User: The target is the Syd protein from Streptomyces, possibly a single domain of it: MTDDENRATLFFYPPVDDADSWHMTFEGLEEALKERFPGALIQTLPTPFREGNFLSFEVLVAEGVGVRGTATIPIEECGCITLKLVTPGEAAPFAQWLRDDFIPSPDLIRFSSEGAMEIGDETHWELPRSGEQAGIEEDLRAHIAYVESI

The starting binder is a 91-residue minibinder: SNFIILVILVILYLAYIRGKIEELIKKLEKKSKKKGNNHFLVIAISFFDDELFEAFDQIESSDDEDELKEIKEEFEEKIDKVYNRLKKAYQ

Structure prediction before any mutation:
């Protein structure tokens, strides 16, 4: 069940004490996205105020369910993957793929949101270390509810 | 025409804001002795990259004065919230 009022822009990134643990490259991410999500639309774009590039992508996470996002390397060797204005249901399959397949270990993922940043919440939230998409969806929904309560 | 002048003014405004963001980020990077401890900075940089790119792209594809003003106002509101939070947090 999706609800436009539950949309959030989510940021996924490595732990503070393991910032370079993802070893993310744009070539590696593009290859992985195309392999997991056939028909992925991916662009390499120049950063607007820093040196370098970022990736913009759009993928189908399920039949008729599109997700747009970006991948950046904001500081040396520290990646960040953003999902733009997603519901927890839309984000969960992508987040599960990150946890189980793309990122080297489930304990190397933290998340936050645009809303959390706006209220000054600097908590680095965690995904369930294992389990199905429903558990991820529940935790993402709880994050959005927490941010909305402040 | 007045529309073209407005487009130019909005672009100049975005470039000015871009410069302020760049200056703030450079100051924060300089003052930080623990690069990994600034993951709020990591998130903020990712946010600014996306919002700046989107704002410039939206202005380039707009052909309506009211739309240009809306783009500028929405951008301004989003940027102010994050910029001020980041500036305050680093004092």
């Amino acid at each position: 069940m999706t609800d436009d009022e539950n949309r959030a822009t989510l940021f996924f990134y490595p732990p503070v004490d393991d910032a370079d643990s993802w070893h993310m490259t744009f070539e590696g991410l593009e290859e992985a996205l195309k392999e997991r999500f056939p028909g992925a639309l991916i662009q390499t774009l120049p950063t607007p105020f820093r040196e370098g590039n970022f990736l913009s992508f759009e993928v189908l996470v399920a039949e008729g369910v599109g997700v747009r996002g970006t991948a950046t390397i904001p500081i040396e060797e520290c990646g960040c993957i953003t999902l733009k204005l997603v519901t927890p249901g839309e984000a969960a399959p992508f987040a599960q793929w990150l946890r189980d397949d793309f990122i080297p270990s489930p304990d190397l993922i933290r998340f936050s949101s645009e809303g959390a940043m706006e209220i000054g919440d600097e908590t680095h939230w965690e995904l369930p270390r294992s389990g199905e998409q429903a558990g991820i969806e529940e935790d993402l929904r709880a994050h959005i509810a927490y941010v909305e309560s402040i | 025409s007045n529309f073209i002048i407005l487009v130019i003014l909005v672009i100049l405004y975005l470039a000015y804001i871009r410069g302020k963001i760049e200056e703030l980020i450079k100051k924060l990077e300089k003052k930080s002795k623990k690069k990994g401890n600034n993951h709020f900075l990591v998130i903020a940089i990712s946010f600014f990259d996306d919002e700046l790119f989107e704002a410039f792209d939206q202005i380039e594809s707009s052909d309506d004065e009211d739309e240009l003003k809306e783009i500028k106002e929405e951008f301004e509101e989003k940027i102010d919230k994050v910029y001020n939070r980041l500036k305050k947090a680093y004092q």

Where do they meet?

Advisor: The binder's second helix lies across target strands carrying F11, Y13, T72 and K84. Its first helix meets the target loop around F49, and its third meets the target helix bearing M117 and E118. All structures and binding effects here are computed, and none is measured. Substitutions always refer to the binder, and each variant is compared with the parent sequence, the best design so far.

User: What does K35Y/D50Q do?

Advisor: Predicted affinity is essentially unchanged, so the parent sequence stays. Loop position 35 has no steady target contact with either side chain. Neutral Q50 loses the aspartate's salt bridge to target K84 and only grazes that area, which suggests the charge pair is dispensable.

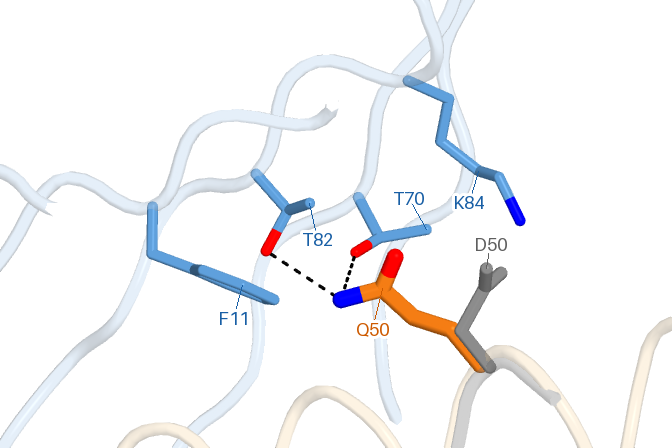
D50Q near target F11, T70, T82 and K84, with the old side chain gray, the new one orange and target residues blue. The close-ups each come from a single predicted structure, whose polar contacts are dashed; only those that persist from model to model count as bonds in the text.

User: And F47N/D49I?

Advisor: The pair is predicted to weaken binding greatly and is dropped. In the second helix, N47 still touches target F11 and M117 and hydrogen-bonds to E114, but offers far less nonpolar surface than phenylalanine. I49 rests against target P48, F49 and F54 and cannot keep the salt bridge to R50, which binder E29 picks up. Either change could be responsible.

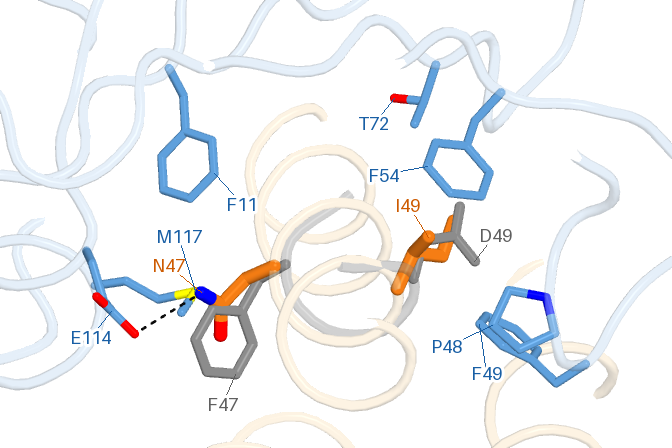
D49I and F47N with target F11, F49, F54, E114 and M117.

User: How does I21S/L52W fare?

Advisor: The predicted effect is negative, and the parent sequence stands. Binder I21, in the first helix, leans on target F49, while the small, polar serine loses that contact. W52 keeps the leucine's partners, target P48 and F49, but binder F48 comes away from F49. Together they probably loosen the nonpolar cluster around that ring.

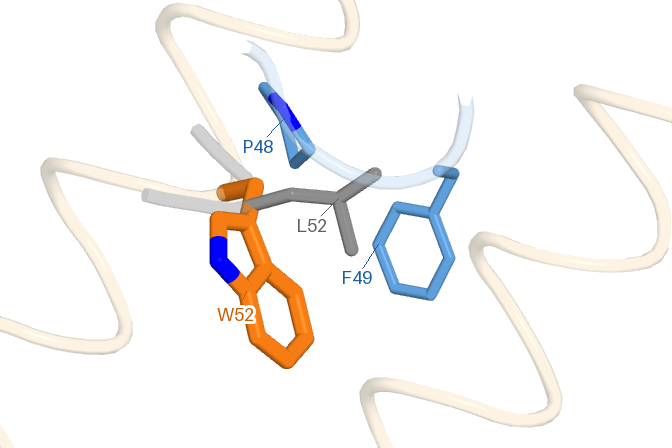
L52W beside target P48 and F49.

User: What about I43N/I59V?

Advisor: This variant is favored by the calculation and becomes the parent sequence. N43 stays against target F11 and Y13 but gives up the isoleucine's contact with M117. Position 59 has no steady target contact before or after. Binder R18 newly reaches target P48, though the contacts do not clearly explain the gain.

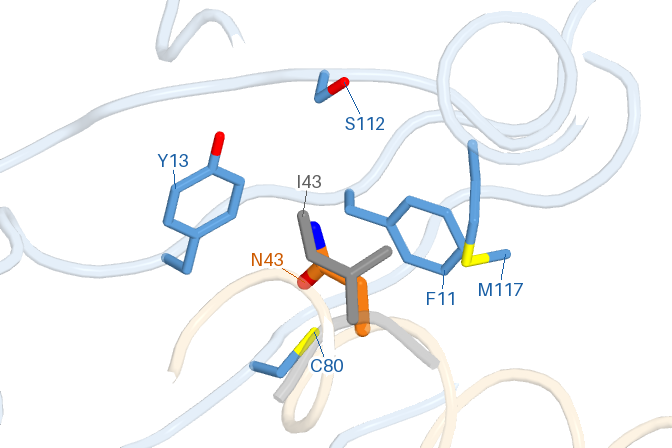
I43N among target F11, Y13, C80, S112 and M117.

User: What happens with N37Q/E51D?

Advisor: Predicted affinity is much lower, so neither is kept. Loop residue 37 shifts from brushing target E122 and H124 to brushing V16, A19, I75 and C78. The shorter D51 loses the glutamate's salt bridge to target K84 while remaining near the like-charged E114. Repulsion without a compensating attraction may account for part of the loss.

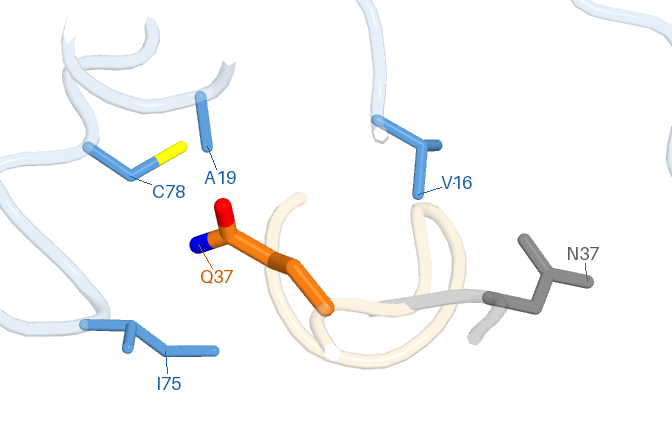
N37Q near target V16, A19, I75 and C78, with the old binder laid onto the new pose.

User: And N43D/L52G?

Advisor: The calculation strongly disfavors it, and it is set aside. D43 keeps the asparagine's contacts but puts a charge against the aromatic target F11 and Y13. G52 has no side chain to cover target P48 and F49, and glycine tends to destabilize helices. Binder I25 also loses target F49. Both substitutions are plausible causes.

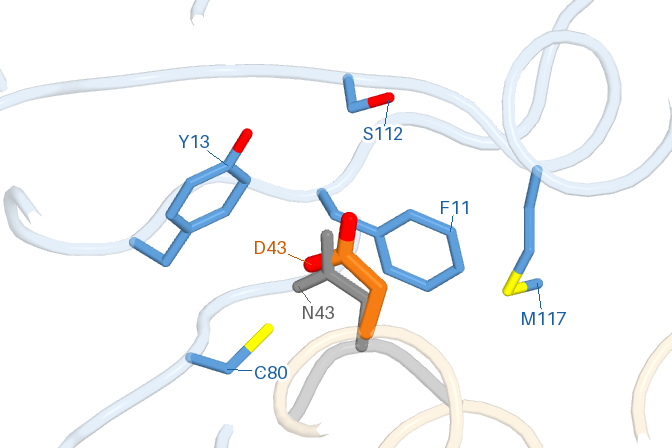
N43D with target F11, Y13, C80, S112 and M117.

User: What is the effect of E29I/D50L?

Advisor: It is predicted to stabilize the complex, and both substitutions carry forward. Binder E29 only grazes target P74, and I29 has no steady contact in this model. L50 trades the salt bridge to target K84 for purely nonpolar contact with T70 and K84. Leucine may suit the threonine's methyl group and the lysine's hydrocarbon stem, though its share of the gain is not isolated.

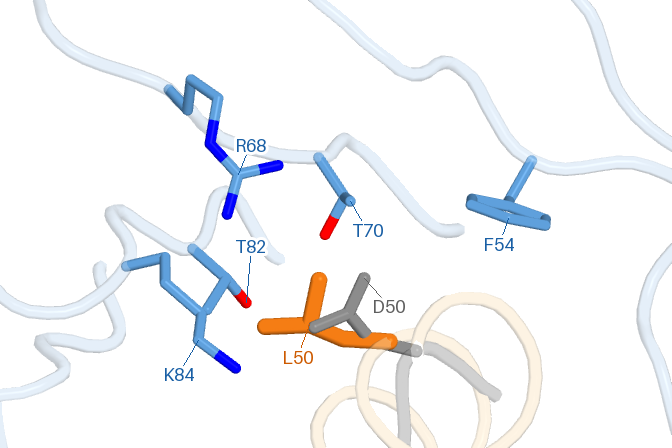
D50L with target F54, R68, T70, T82 and K84.

User: What about G36S/F48Y?

Advisor: The predicted effect is neutral, leaving the parent sequence in place. Loop position 36 skims target V16 either way. Y48 meets target F49 as phenylalanine does, so the added hydroxyl seems tolerated when the ring remains.

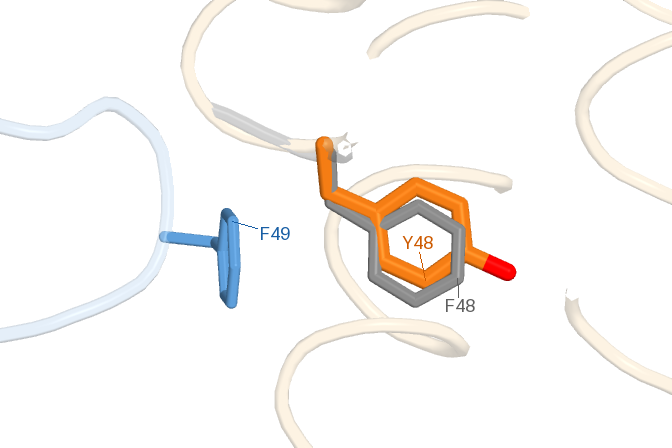
F48Y beside target F49.

User: How does E22D/V42I/I45V/E54K do?

Advisor: It is predicted to destabilize the complex markedly and is not adopted. D22 still touches target F49. I42 loses the valine's contact with target C80, and the smaller V45 loses I75. K54 abandons the glutamate's salt bridges to target R68 and K84, both positive like lysine itself. That charge reversal is a likely contributor among the four changes.

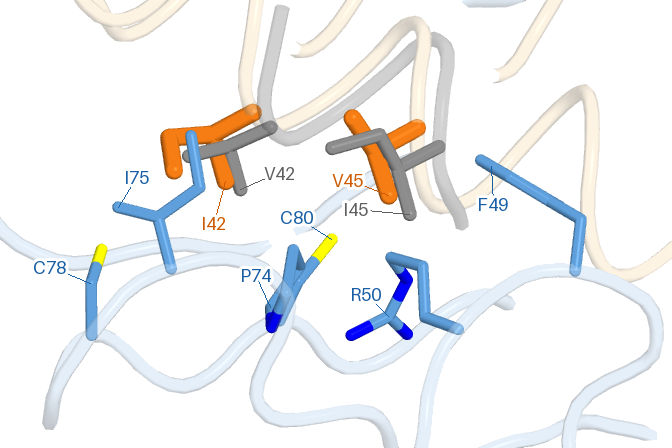
V42I and I45V with target R50, P74, I75, C78 and C80.

User: And F48H/K81Y?

Advisor: The predicted effect is strongly negative, and the parent sequence is retained. The variant cannot be placed reliably on the target, so its contacts are unknown. Histidine makes the ring facing target F49 more polar, and tyrosine cannot form the salt bridge from third-helix K81 to target E118. Either might matter.

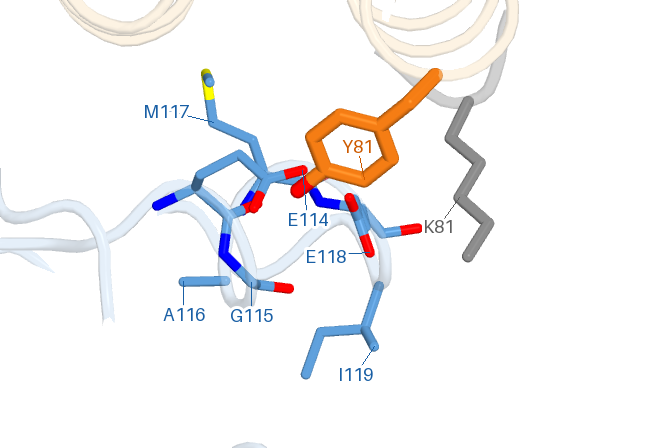
K81Y near target E114, M117 and E118, with the variant laid onto the earlier design's pose.

User: What does F40L/A44E/S46H/E54Q give?

Advisor: Predicted affinity falls steeply, with no trustworthy binding arrangement, so nothing carries forward. In the parent sequence, F40 lies against target M117 and E122, A44 grazes M117, S46 hydrogen-bonds to T72, and E54 pairs with R68 and K84. Crowding at 44 or 46, the lost ring and the lost charge are all possible explanations.

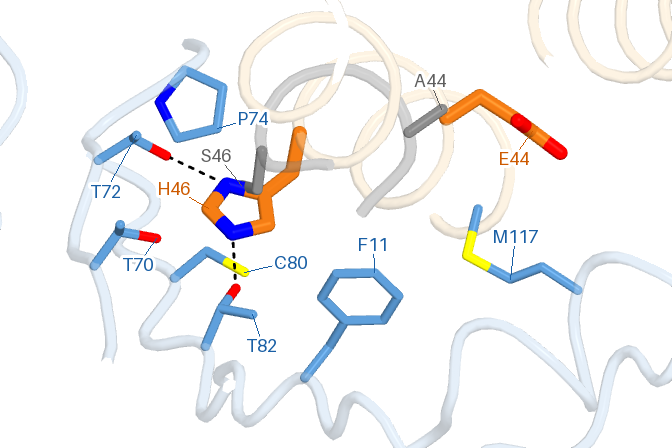
S46H and A44E with target F11, T72, C80, T82 and M117.

User: What about H39F/F47R/F53D/R85Y?

Advisor: The set is heavily disfavored by the calculation and is discarded. F39 lacks the histidine's hydrogen bond to the target P14 backbone. R47 gains salt bridges to target E114 and E118 but leaves F11, while D53 loses target L45. Y85 touches target M117 in place of the arginine's backbone hydrogen bond to E118. The new charge pairs apparently cannot offset these combined losses.

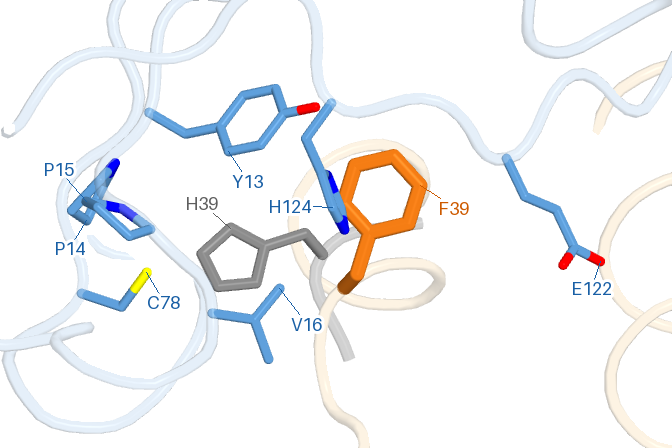
H39F with target Y13, P14, V16, C78 and H124.

User: And G36S/D49E/F53I/E54D?

Advisor: This combination is predicted to strengthen binding and becomes the parent sequence. The longer E49 keeps the salt bridge to target R50, adds hydrogen bonds to T47 and T72, and reaches F49 and F54. I53 still covers target L45 and F54, D54 still pairs with target R68 and K84, and S36 still skims V16. Binder S46 switches its hydrogen bond from target T72 to T82. The E49 network is an appealing explanation, but it is not tested alone.

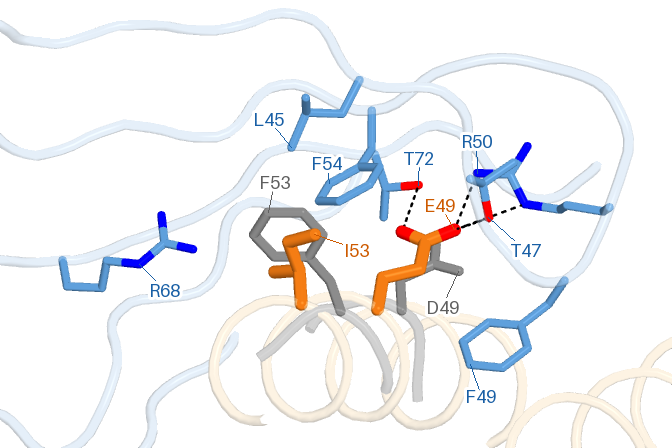
D49E and F53I with target L45, T47, R50, F54 and T72.

User: How about I21D/S36Y/V42I/N43S?

Advisor: Predicted affinity is far lower, so the parent sequence holds. D21 loses target F49, as does binder R18, and Y36 makes no steady contact. I42 keeps the valine's partners and adds target G79, while the shorter S43 retains F11 but loses Y13. As with serine at 21, uncovering target F49 may contribute.

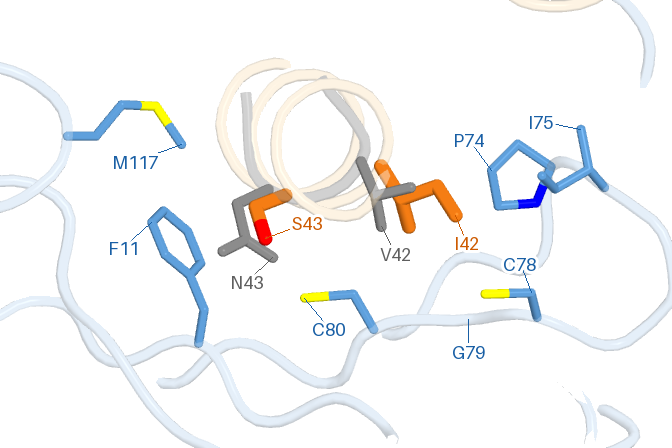
V42I and N43S with target F11, P74, I75, C78, G79 and C80.

User: What does H39A/E49D do?

Advisor: The calculation shows no clear preference, and the parent sequence is kept. Of the histidine's contacts, A39 retains only target Y13. D49 loses the hydrogen bonds to target T47 and T72 but keeps the R50 salt bridge. Unless the two effects cancel, neither the histidine nor those extra bonds is essential, which cautions against crediting E49 for the earlier gain.

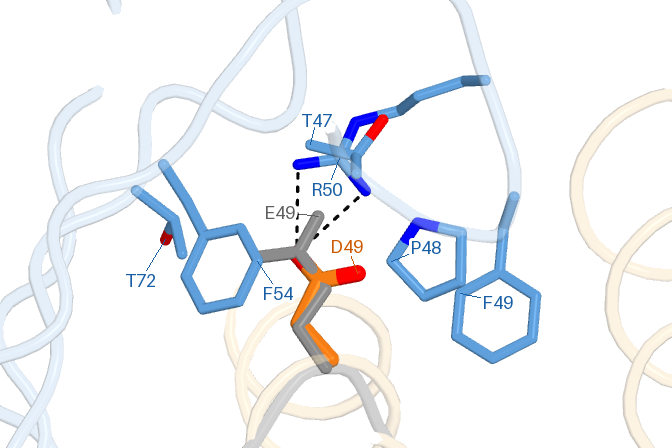
E49D with target T47, P48, R50, F54 and T72.

User: And L50K/E51A/Q58R/K81R?

Advisor: The variant is predicted to weaken binding sharply and is left behind. K50 leaves target R68 and T70 and forms a salt bridge to E114, yet remains beside the positive K84. A51 loses its salt bridge to that same lysine, R58 makes no steady contact, and R81 loses the pairing with target E118. Added positive charge probably suits the K84 region poorly.

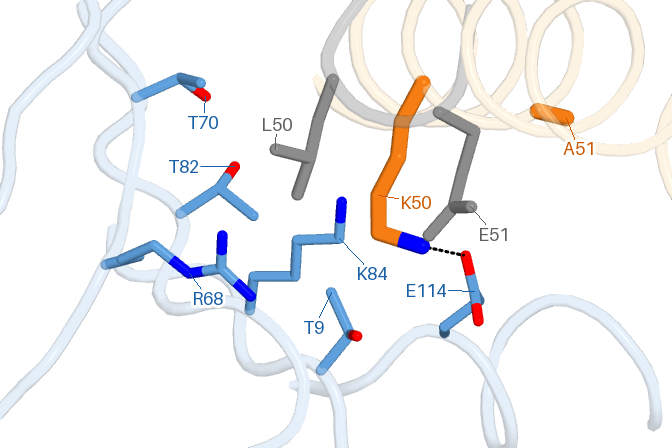
L50K and E51A with target T9, R68, T70, K84 and E114.

User: What happens with S46W/D54W?

Advisor: It is strongly disfavored by the calculation and is not kept. W46 replaces the serine's hydrogen bond to target T82 with broad contact on Y13, P74, C78 and C80. W54 touches target R68 and K84 without the salt bridges. The binder shifts, and its I21 and I25 lose target F49, suggesting that the added bulk displaces it.

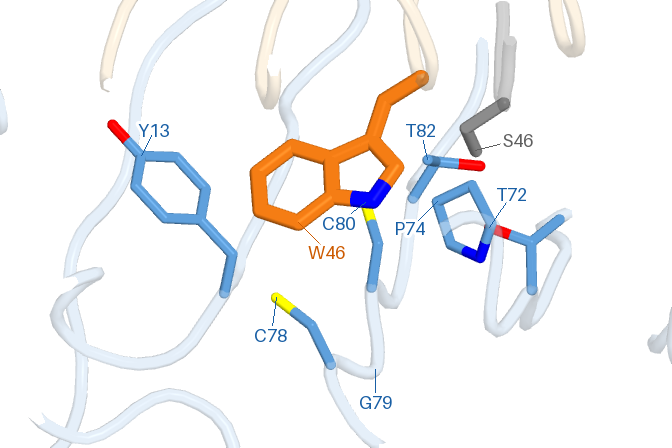
S46W with target Y13, T72, P74, C78, C80 and T82.

User: What about E22K/I25V?

Advisor: Predicted affinity stays about level, and the parent sequence remains. Both first-helix positions still touch target F49. The contact at 22 probably uses the side chain's hydrocarbon portion, whatever its charge, and valine seems large enough at 25.

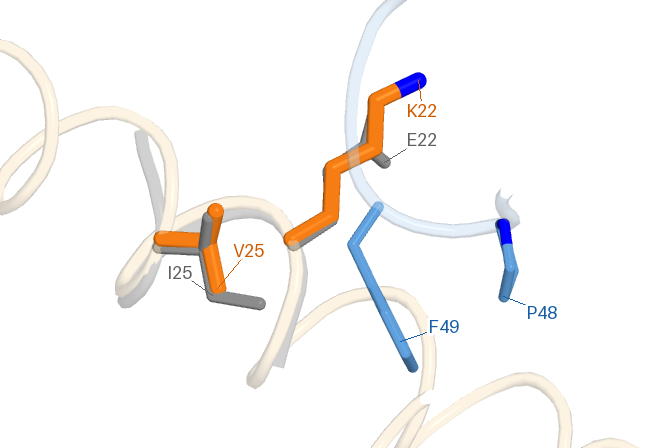
E22K and I25V beside target P48 and F49.

User: Which design is best overall?

Advisor: The one carrying E29I/G36S/I43N/D49E/D50L/F53I/E54D/I59V, which has a confidently modelled interface and much higher predicted affinity than the starting binder: SNFIILVILVILYLAYIRGKIEELIKKLIKKSKKKSNNHFLVNAISFFELELIDAFDQVESSDDEDELKEIKEEFEEKIDKVYNRLKKAYQ

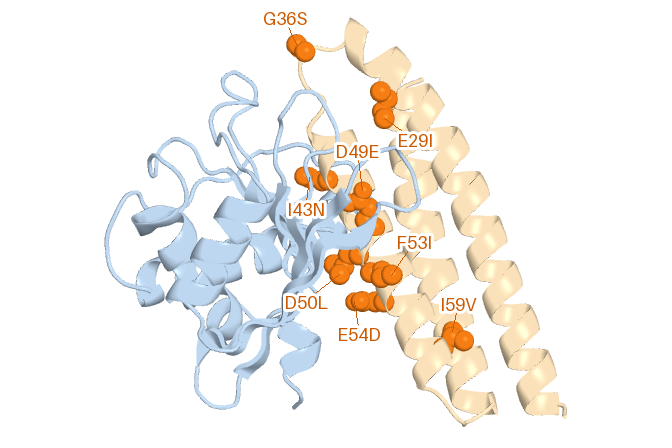
The whole final complex, with the target pale blue, the binder pale orange and side chains that differ from the start as orange spheres.

User: What does this target want from a binder?

Advisor: The predictions favor nonpolar cover for target P48 and F49, supplied by binder I21, I25, L52 and an aromatic ring at 48. Along the second helix, they favor phenylalanine at 47 against target F11 and M117, valine at 42, neutral asparagine at 43, a small serine at 46, leucine at 50 and a nonpolar residue at 53.

The favored charges complement the target: an acid at binder 49 for target R50, acids at 51 and 54 for the K84 and R68 region, and binder K81 and R85 beside target E118.

The calculation disfavors variants with polar residues at binder 21 or 47, bulk at 46, glycine at 52, a lost acid at 54, or lysine facing target K84. Because every variant combines substitutions, these preferences for single positions remain inferences.